The target was a WYL domain-containing protein from the bacterial candidate phyla, and the sequence used may represent a single domain of it.

Target sequence: MGWHTEINTMFRLGKSDPTNDQLSVGKIFSTTKSNIRIYPVDIAIFLLAENWTVLGYCTIRRSEMKGSAMTLDVEVLSLFSKDESKMFTTRMKEALTITKEFPPQI

The site centered on the stretch from Ser16 to Thr31, which ran through loops and a short helix into a strand. Asp42, Arg61, Asp73, Glu75 and Leu79 to Ser81 completed the surface. The binder was an antibody Fv.

Starting design: VH: EVQLQQSGAELVRAGSSVKMSCKASGYTFTSNGMNWVKQRPGQGLEWIGYINLNNGDTKYNEKFKGKTTLTVDKSSSTAYMQLRSLTSEDSAVYFCARLGRTSLRDRKEYWGQGTTLTVSS VL: DISMTQGTSSLSARLGDRVTISCRASQDVRKVVNWYQQKPDGTVSLLIYYASSLASGVPSRFSGSGSGTDYSLTISTLEQEDIATYFCQQRWGFPETFGGGTKLEIK

Predicted complex (target, then binder):
């Protein structure tokens, strides 16, 4: 007996979510995702900009499914410096290319 | 328990600068962000800006960007705010505030006692 | 800047009364609203975050509600220790902004 479960360990900001300048540690915001995914609640996960830049860590405080969409309450836990963000983005994209989560150049 | 201790009241001349401090003490997990807030007599609160206590990165309310400089000394766990070119408009109480640990049911924000600044002509 | 307007700057109520303090944002702030209490001695503390979530150690007689541009803080049964000034704050937009405050007195 087994089942297939995809747990999302990253949260990527969407178009209507806060911009990088609007982010601060402790900010909570609500967002809607058009695809249903499993996000761990109260677990630290990566916070990504819409362009896949790694900005820091966040957590999901509430997750609600409604029809084919989800509403998430997201809290910013930490924010990286520019140098940290650059390093994590490089390493993250390498890994995500292998899993095909990030579009490959070829 | 986290405590934020701010430096004492200041009376300074217009045109000069002042540097006030906010020192964290106690044992707990806290976020690395510290906010600074201004309260003028008989007026509300204004957010000045934010500093990352680990790396010194800052974000400023544009209104205060030419007036204030936020810094941190990690070795003493002390954040500083410098105000320059002081005018009577800078007379206020200044607070530092820091978010503690957070979870589904636990959210506490720590505020310093405030530093009163009086600017004389 | 997003302005936060508290329509009442001063409010008097009797012990045991239900008290509601309102706050209106100049645009949708997506429930990213905090409420703060400032005691007469100047001490500031967080009461409510994210419009309706109770901060740690805050008595259950405090509650928050609202969405979009309209938010409120309610004290279900006013007590003597609730004499204070109450501020709303939005943290959706940049910069973060506070309301002008509502001073609550016991009559």
């Amino acid at each position: 007996m087994g089942w297939h479960t995809e747990i999302n360990t990253m949260f990527r900001l969407g178009k209507s979510d806060p911009t990088n300048d609007q982010l601060s540690v402790g900010k909570i915001f609500s967002t809607t995702k058009s695809n249903i995914r499993i996000y761990p609640v109260d677990i630290a996960i990566f916070l990504l900009a819409e362009n896949w830049t790694v900005l820091g860590y966040c957590t999901i405080r509430r997750s609600e499914m409604k029809g084919s969409a989800m509403t998430l309450d997201v809290e910013v836990l930490s924010l990286f410096s520019k140098d940290e963000s650059k390093m994590f983005t490089t390493r993250m994209k390498e890994a995500l290319t292998i899993t095909k989560e990030f579009p490959p150049q070829i | 328990e986290v405590q934020l201790q701010q430096s004492g009241a200041e009376l300074v001349r217009a045109g000069s600068s002042v540097k006030m401090s906010c020192k964290a003490s106690g044992y707990t997990f806290t976020s690395n962000g510290m906010n600074w807030v201004k309260q003028r007599p008989g007026q509300g609160l204004e957010w000045i800006g934010y500093i990352n206590l680990n790396n010194g990165d800052t974000k400023y309310n544009e209104k205060f960007k030419g007036k204030t400089t936020l810094t941190v000394d990690k070795s003493s766990s002390t954040a500083y705010m410098q105000l320059r070119s002081l005018t009577s408009e800078d007379s206020a109480v200044y607070f530092c505030a820091r978010l503690g640990r957070t979870s589904l049911r636990d959210r506490k924000e720590y505020w310093g006692q405030g530093t009163t600044l009086t600017v004389s002509s | 800047d997003i302005s936060m307007t508290q329509g009442t700057s001063s409010l008097s109520a009797r012990l045991g009364d239900r008290v509601t303090i309102s706050c209106r944002a100049s645009q949708d702030v997506r429930k990213v609203v905090n409420w703060y209490q400032q005691k007469p001695d100047g001490t500031v503390s967080l009461l409510i975050y994210y419009a309706s979530s109770l901060a740690s150690g805050v008595p259950s007689r405090f509650s928050g509600s609202g969405s979009g541009t309209d938010y409120s803080l309610t004290i279900s049964t006013l007590e003597q220790e609730d004499i204070a000034t109450y501020f709303c704050q939005q943290r959706w937009g940049f910069p973060e902004t506070f309301g002008g405050g509502t001073k609550l007195e016991i009559k």

Binder residues are marked HC (heavy chain) or LC (light chain), and unmarked residues belong to the target. Numbering is sequential along each chain rather than by an antibody scheme. All structures and changes in binding were predicted by computation, and none was checked experimentally. Each variant was made from, and compared with, the best design so far.

HC K108V, in CDR-H3, left computed binding about the same. Neither lysine nor valine made steady contact with the target. A salt bridge appeared between HC Arg105 and Asp42 without evident benefit, and the starting design was retained.

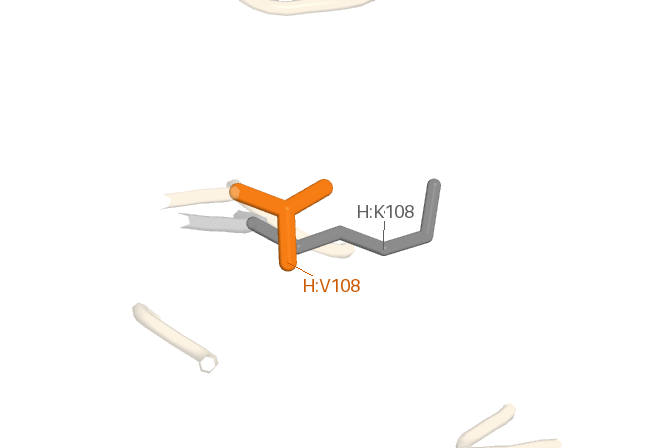
HC K108V, with no target residue near enough to draw; close-ups show the old side chain in gray, the new one in orange and target residues in blue. These views use one predicted model apiece and draw its polar contacts as dashes; only those that persist from model to model count as bonds in the text.

LC R91N, in CDR-L3, was favored by the calculation. Asparagine gave up the arginine's hydrogen bond to Ser24 but kept the backbone hydrogen bond to Lys27, while HC Leu104 gained a backbone hydrogen bond to Arg61. Removing a positive charge near Lys27 may have helped the loops settle. This became the best design so far.

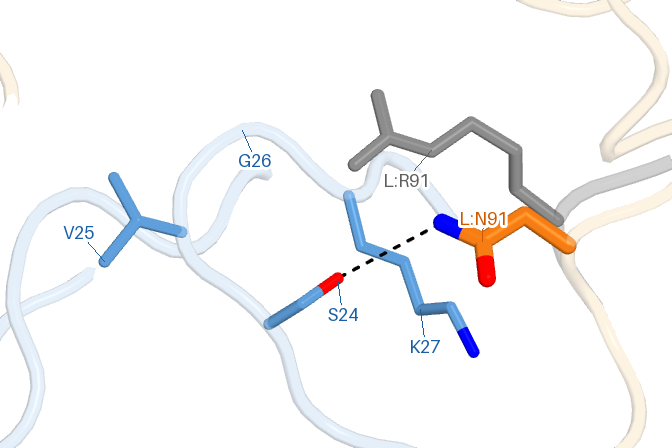
LC R91N with Ser24, Val25, Gly26 and Lys27.

With HC L104E, in CDR-H3, computed binding went down sharply. Leucine had packed against Asp42 and Arg61 in addition to making its backbone hydrogen bond, whereas the variant could not be placed reliably on the target. A carboxylate close to Asp42 and Glu75 may have been repelled, despite the nearby Arg61. Leucine was kept.

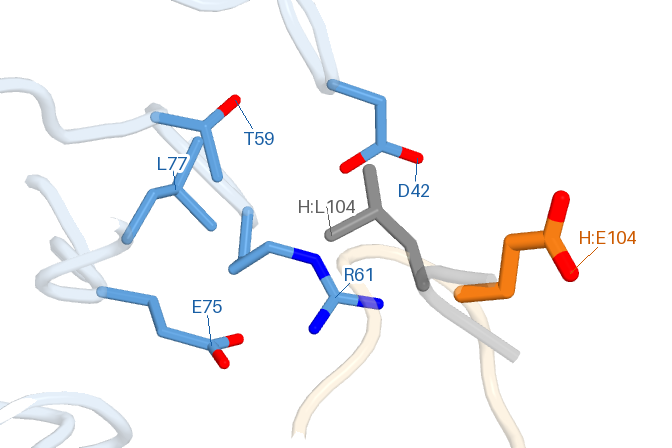
HC L104E, overlaid on the earlier design's pose, with Asp42, Thr59, Arg61, Glu75 and Leu77.

HC R107L, in the same loop, was strongly disfavored by the calculation. Arginine had rested against Gly26, hydrogen-bonded to its backbone and formed a salt bridge with Glu75. A leucine side chain can supply neither polar interaction, which probably explains why no dependable binding arrangement emerged. Arginine stayed.

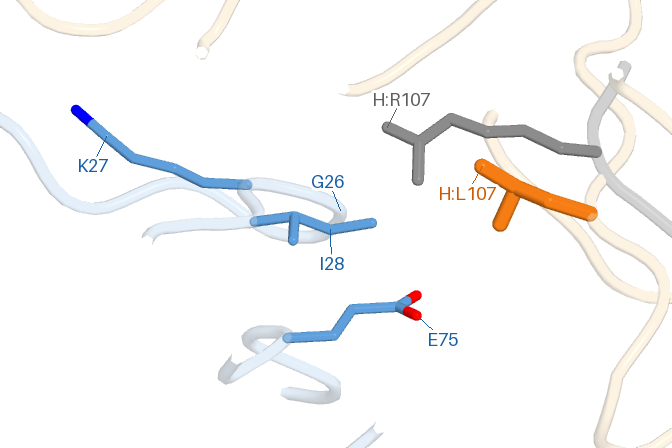
HC R107L with Gly26, Lys27, Ile28 and Glu75.

LC Y50D, in CDR-L2, brought a large drop in computed binding and was discarded. Tyrosine had lain against Ile28, Phe29 and Asp73 and hydrogen-bonded to the Ser30 backbone, but the variant's position on the target was uncertain. Aspartate would cover the nonpolar residues poorly and bring a like charge toward Asp73.

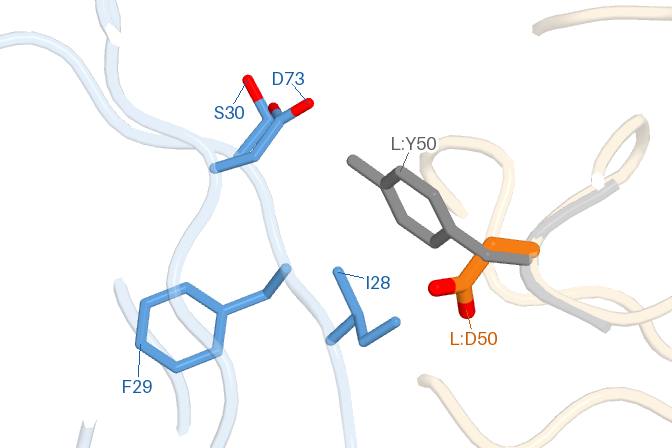
LC Y50D, superimposed on the earlier design's pose, with Ile28, Phe29, Ser30 and Asp73.

The calculation heavily disfavored HC L104M, which was also set aside. Leucine's contacts with Asp42 and Arg61 gave way to a complex that could not be modelled with confidence. Methionine is uncharged, so repulsion could not account for both results at this position. Like glutamate, it reaches farther than leucine and may have fitted poorly.

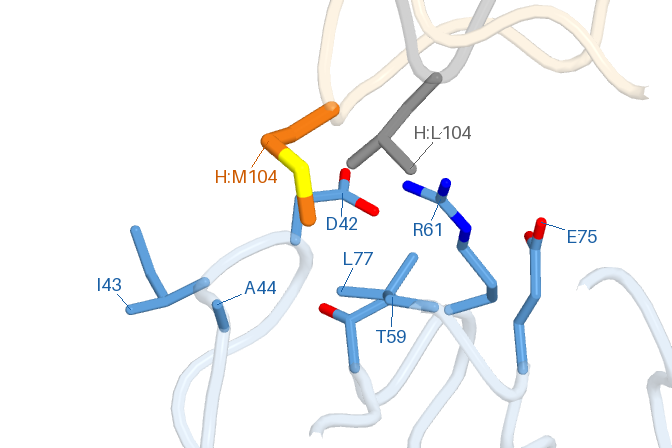
HC L104M with Asp42, Ile43, Ala44, Thr59, Arg61, Glu75 and Leu77.

Computed binding went up with LC G93L, in CDR-L3. Glycine had only grazed Gln22, whereas leucine packed against it. The backbone hydrogen bond to Gln22 passed from LC Trp92 to LC Phe94, and HC Tyr50 gained packing on Ser24 and a hydrogen bond to the Val25 backbone. The added side chain apparently helped seat both chains, and the mutation was carried forward.

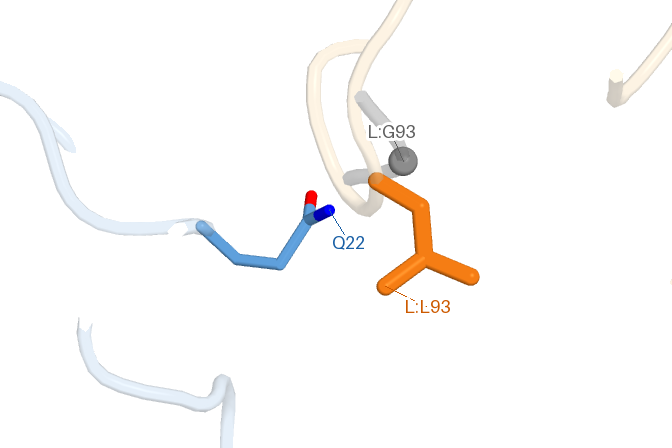
LC G93L with Gln22.

LC N91S made no appreciable difference to computed binding. Serine preserved the hydrogen bond to Lys27, as expected for a contact made through the backbone. Asparagine remained in place.

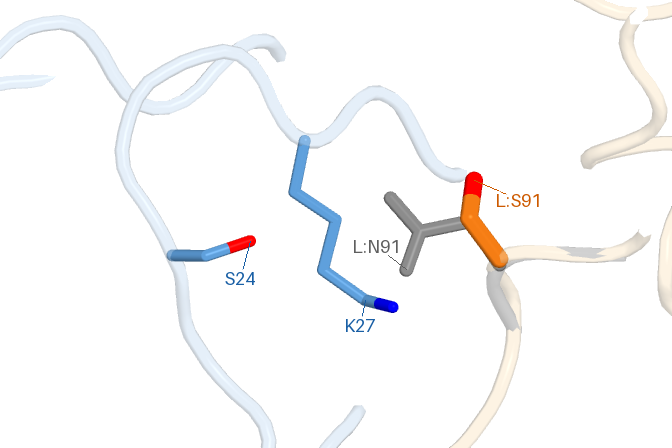
LC N91S with Ser24 and Lys27.

LC N91Y was neither favored nor disfavored, and was not adopted. Tyrosine kept the backbone hydrogen bond and added packing on Lys27. HC Lys59 gained a hydrogen bond to the Asp21 backbone and HC Arg107 packed on Gly26, but HC Tyr50 lost its contacts with Ser24 and the Val25 backbone. The similar results for three neutral residues of different sizes suggested that arginine's drawback had been its charge more than its bulk.

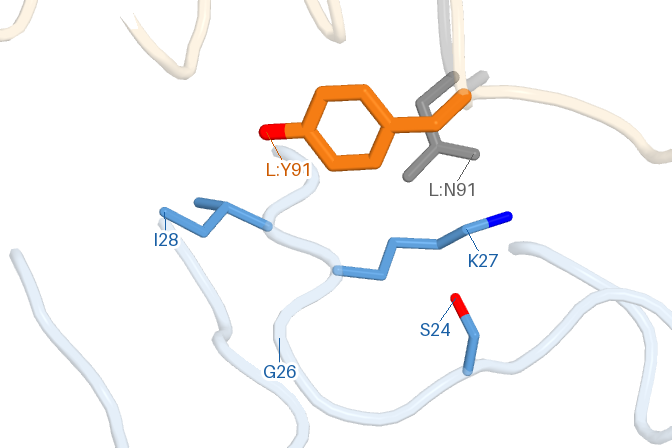
LC N91Y with Ser24, Gly26, Lys27 and Ile28.

For LC V32L, in CDR-L1, computed binding went down. Valine had packed on Phe29, and leucine reached Lys27 and Ile28 as well. The wider contact did not explain the result, although the larger side chain may have crowded the strand. Valine was retained.

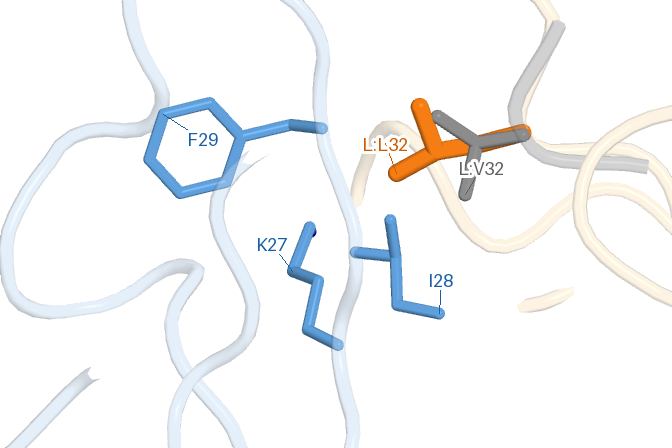
LC V32L with Lys27, Ile28 and Phe29.

Computed binding held roughly level with LC Y50H. In the best design so far, tyrosine packed on Ile28, Phe29 and Asp73 and hydrogen-bonded to Asp73 and the Ser30 backbone. Histidine kept the packing on Ile28 and Asp73 and hydrogen-bonded to Ser30, while HC Lys59 stopped packing on Asp21. The smaller ring seemed an adequate substitute but was not taken forward.

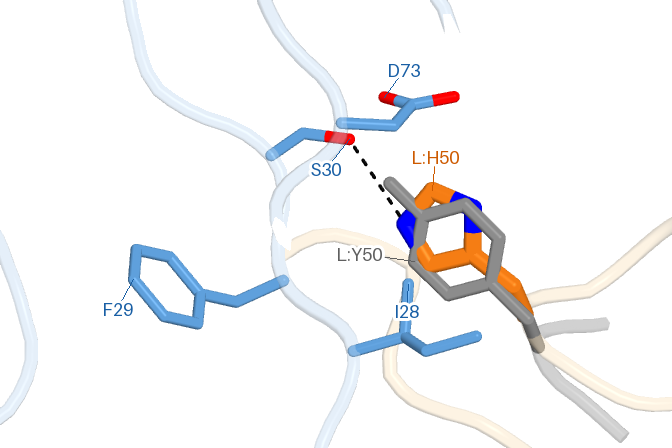
LC Y50H with Ile28, Phe29, Ser30 and Asp73.

LC L93A was disfavored by the calculation, so leucine stayed. Alanine scarcely reached Gln22. HC Tyr50 lost the contacts it had gained with LC G93L, and HC Asn55 left Ser81, although HC Lys59 gained a hydrogen bond to the Asp21 backbone. Together with the glycine result, this suggested that the position needed enough side chain to rest on Gln22.

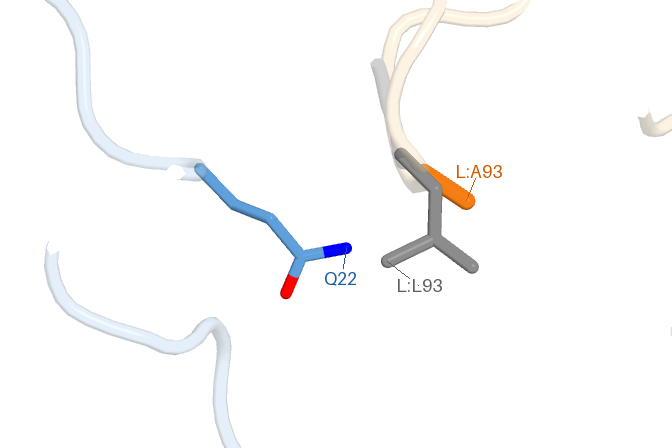
LC L93A with Gln22.

LC R30W, in CDR-L1, lowered computed binding and was dropped. Arginine had hydrogen-bonded to the backbones of Ser16 and Ser30, whereas tryptophan merely brushed Ser30. LC Val32 also lost its packing on Phe29, though the bond from HC Lys59 to Asp21 appeared again. The rigid indole probably could not bridge two backbone segments as a flexible arginine with several hydrogen-bond donors could.

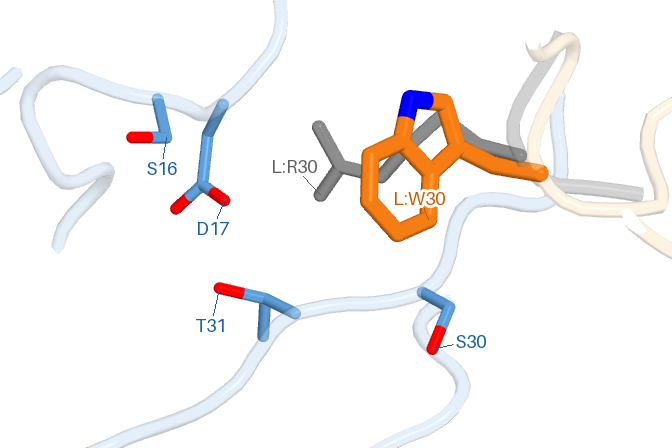
LC R30W with Ser16, Asp17, Ser30 and Thr31.

HC L104A left computed binding essentially unchanged and was not kept. Leucine, which by then packed on Asp42 and Thr59 and retained its backbone bond to Arg61, gave way to an alanine only lightly touching Asp42 and Arg61. HC Arg101 lost both a salt bridge with Glu75 and a like-charge approach to Arg61, and HC Lys59 traded packing on Asp21 for a hydrogen bond. Leucine's contacts thus seemed dispensable, consistent with a position that tolerated shortening better than lengthening.

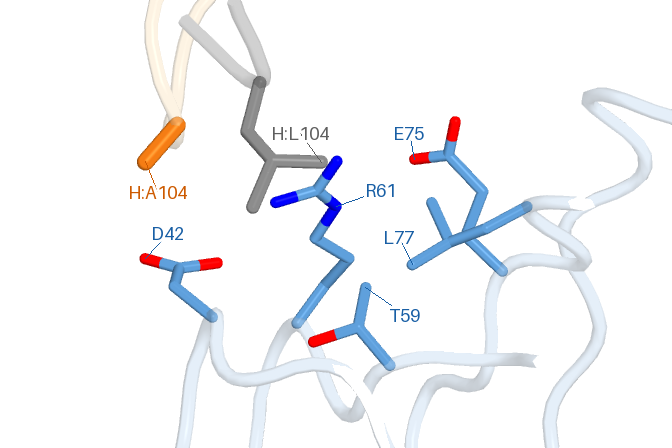
HC L104A with Asp42, Thr59, Arg61, Glu75 and Leu77.

The calculation was indifferent to HC G33E, in CDR-H1. Glycine had hardly touched Val25, whereas glutamate packed on Ser24 and Val25 and hydrogen-bonded to the Val25 backbone. However, HC Tyr50 lost its packing on Ser24 and that same hydrogen bond, so one residue appeared largely to replace another. New contacts with Asp21 and Gly26 came alongside a lost one with Ser81. Glycine was retained.

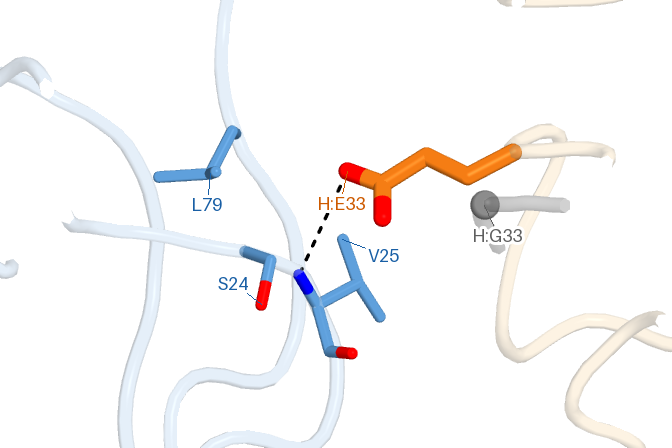
HC G33E with Ser24, Val25 and Leu79.

With LC Y50L, computed binding went up. Leucine kept the packing on Ile28, Phe29 and Asp73 without tyrosine's hydrogen bonds. HC Leu99 gained packing on Gly26 and LC Phe94 on Asp21, and HC Lys59 switched to hydrogen-bonding the Asp21 backbone, while contacts with Ser81 and Thr59 lapsed. Taken with aspartate and histidine, this suggested that nonpolar coverage mattered more here than hydrogen bonding. The variant became the best design so far.

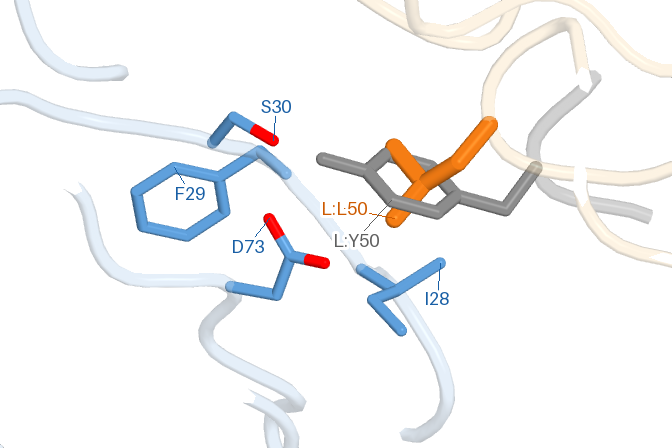
LC Y50L with Ile28, Phe29, Ser30 and Asp73.

HC R101S, in CDR-H3, had little effect on computed binding. Arginine had no persistent target contact in this background, and serine formed a hydrogen bond to Arg61. That bond may have been worth little more than the bonds to water it replaced, and the mutation was not adopted.

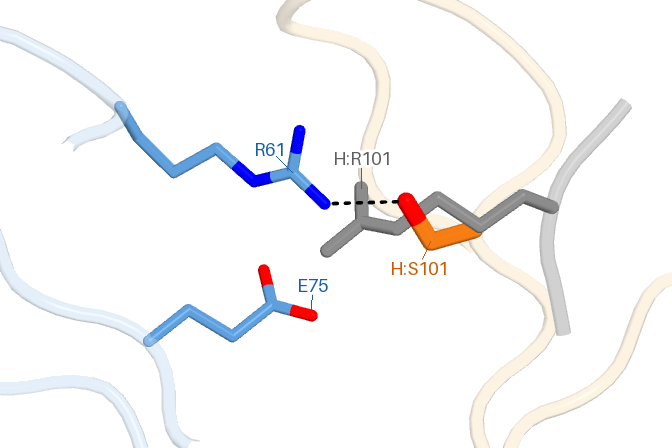
HC R101S with Arg61 and Glu75.

The best design overall carried LC R91N, LC G93L and LC Y50L. Its computed binding was far above that of the starting design, and its interface was predicted with confidence.

Final design: VH: EVQLQQSGAELVRAGSSVKMSCKASGYTFTSNGMNWVKQRPGQGLEWIGYINLNNGDTKYNEKFKGKTTLTVDKSSSTAYMQLRSLTSEDSAVYFCARLGRTSLRDRKEYWGQGTTLTVSS VL: DISMTQGTSSLSARLGDRVTISCRASQDVRKVVNWYQQKPDGTVSLLIYLASSLASGVPSRFSGSGSGTDYSLTISTLEQEDIATYFCQQNWLFPETFGGGTKLEIK

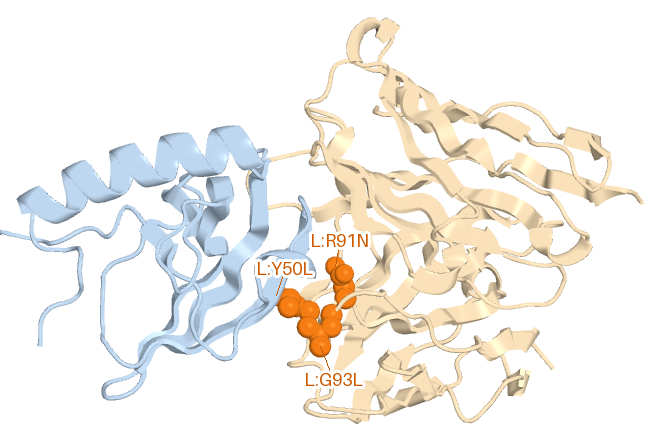
The final complex, with the target in pale blue, the binder in pale orange and side chains that differ from the start as orange spheres.

Overall, the predictions favored nonpolar coverage of Ile28 and Phe29, flanked by arginines making polar contacts. HC Arg107 linked the Gly26 backbone to Glu75, and LC Arg30 reached the Ser16 and Ser30 backbones and formed a salt bridge with Asp17. Between them, the calculation preferred leucine at LC 50, valine over leucine at LC 32, a neutral residue at LC 91, and leucine at LC 93 against Gln22. LC Tyr49, LC Trp92, LC Phe94, HC Tyr50, HC Lys59, HC Leu99 and HC Arg105 also contributed contacts but were never varied.

The predictions argued against hydrophobic replacements for HC Arg107 or LC Arg30, a negative charge at LC 50, very small residues at LC 93, and side chains longer than leucine at HC 104. Added contacts alone did not reliably raise computed binding, particularly when they displaced those of a neighbor.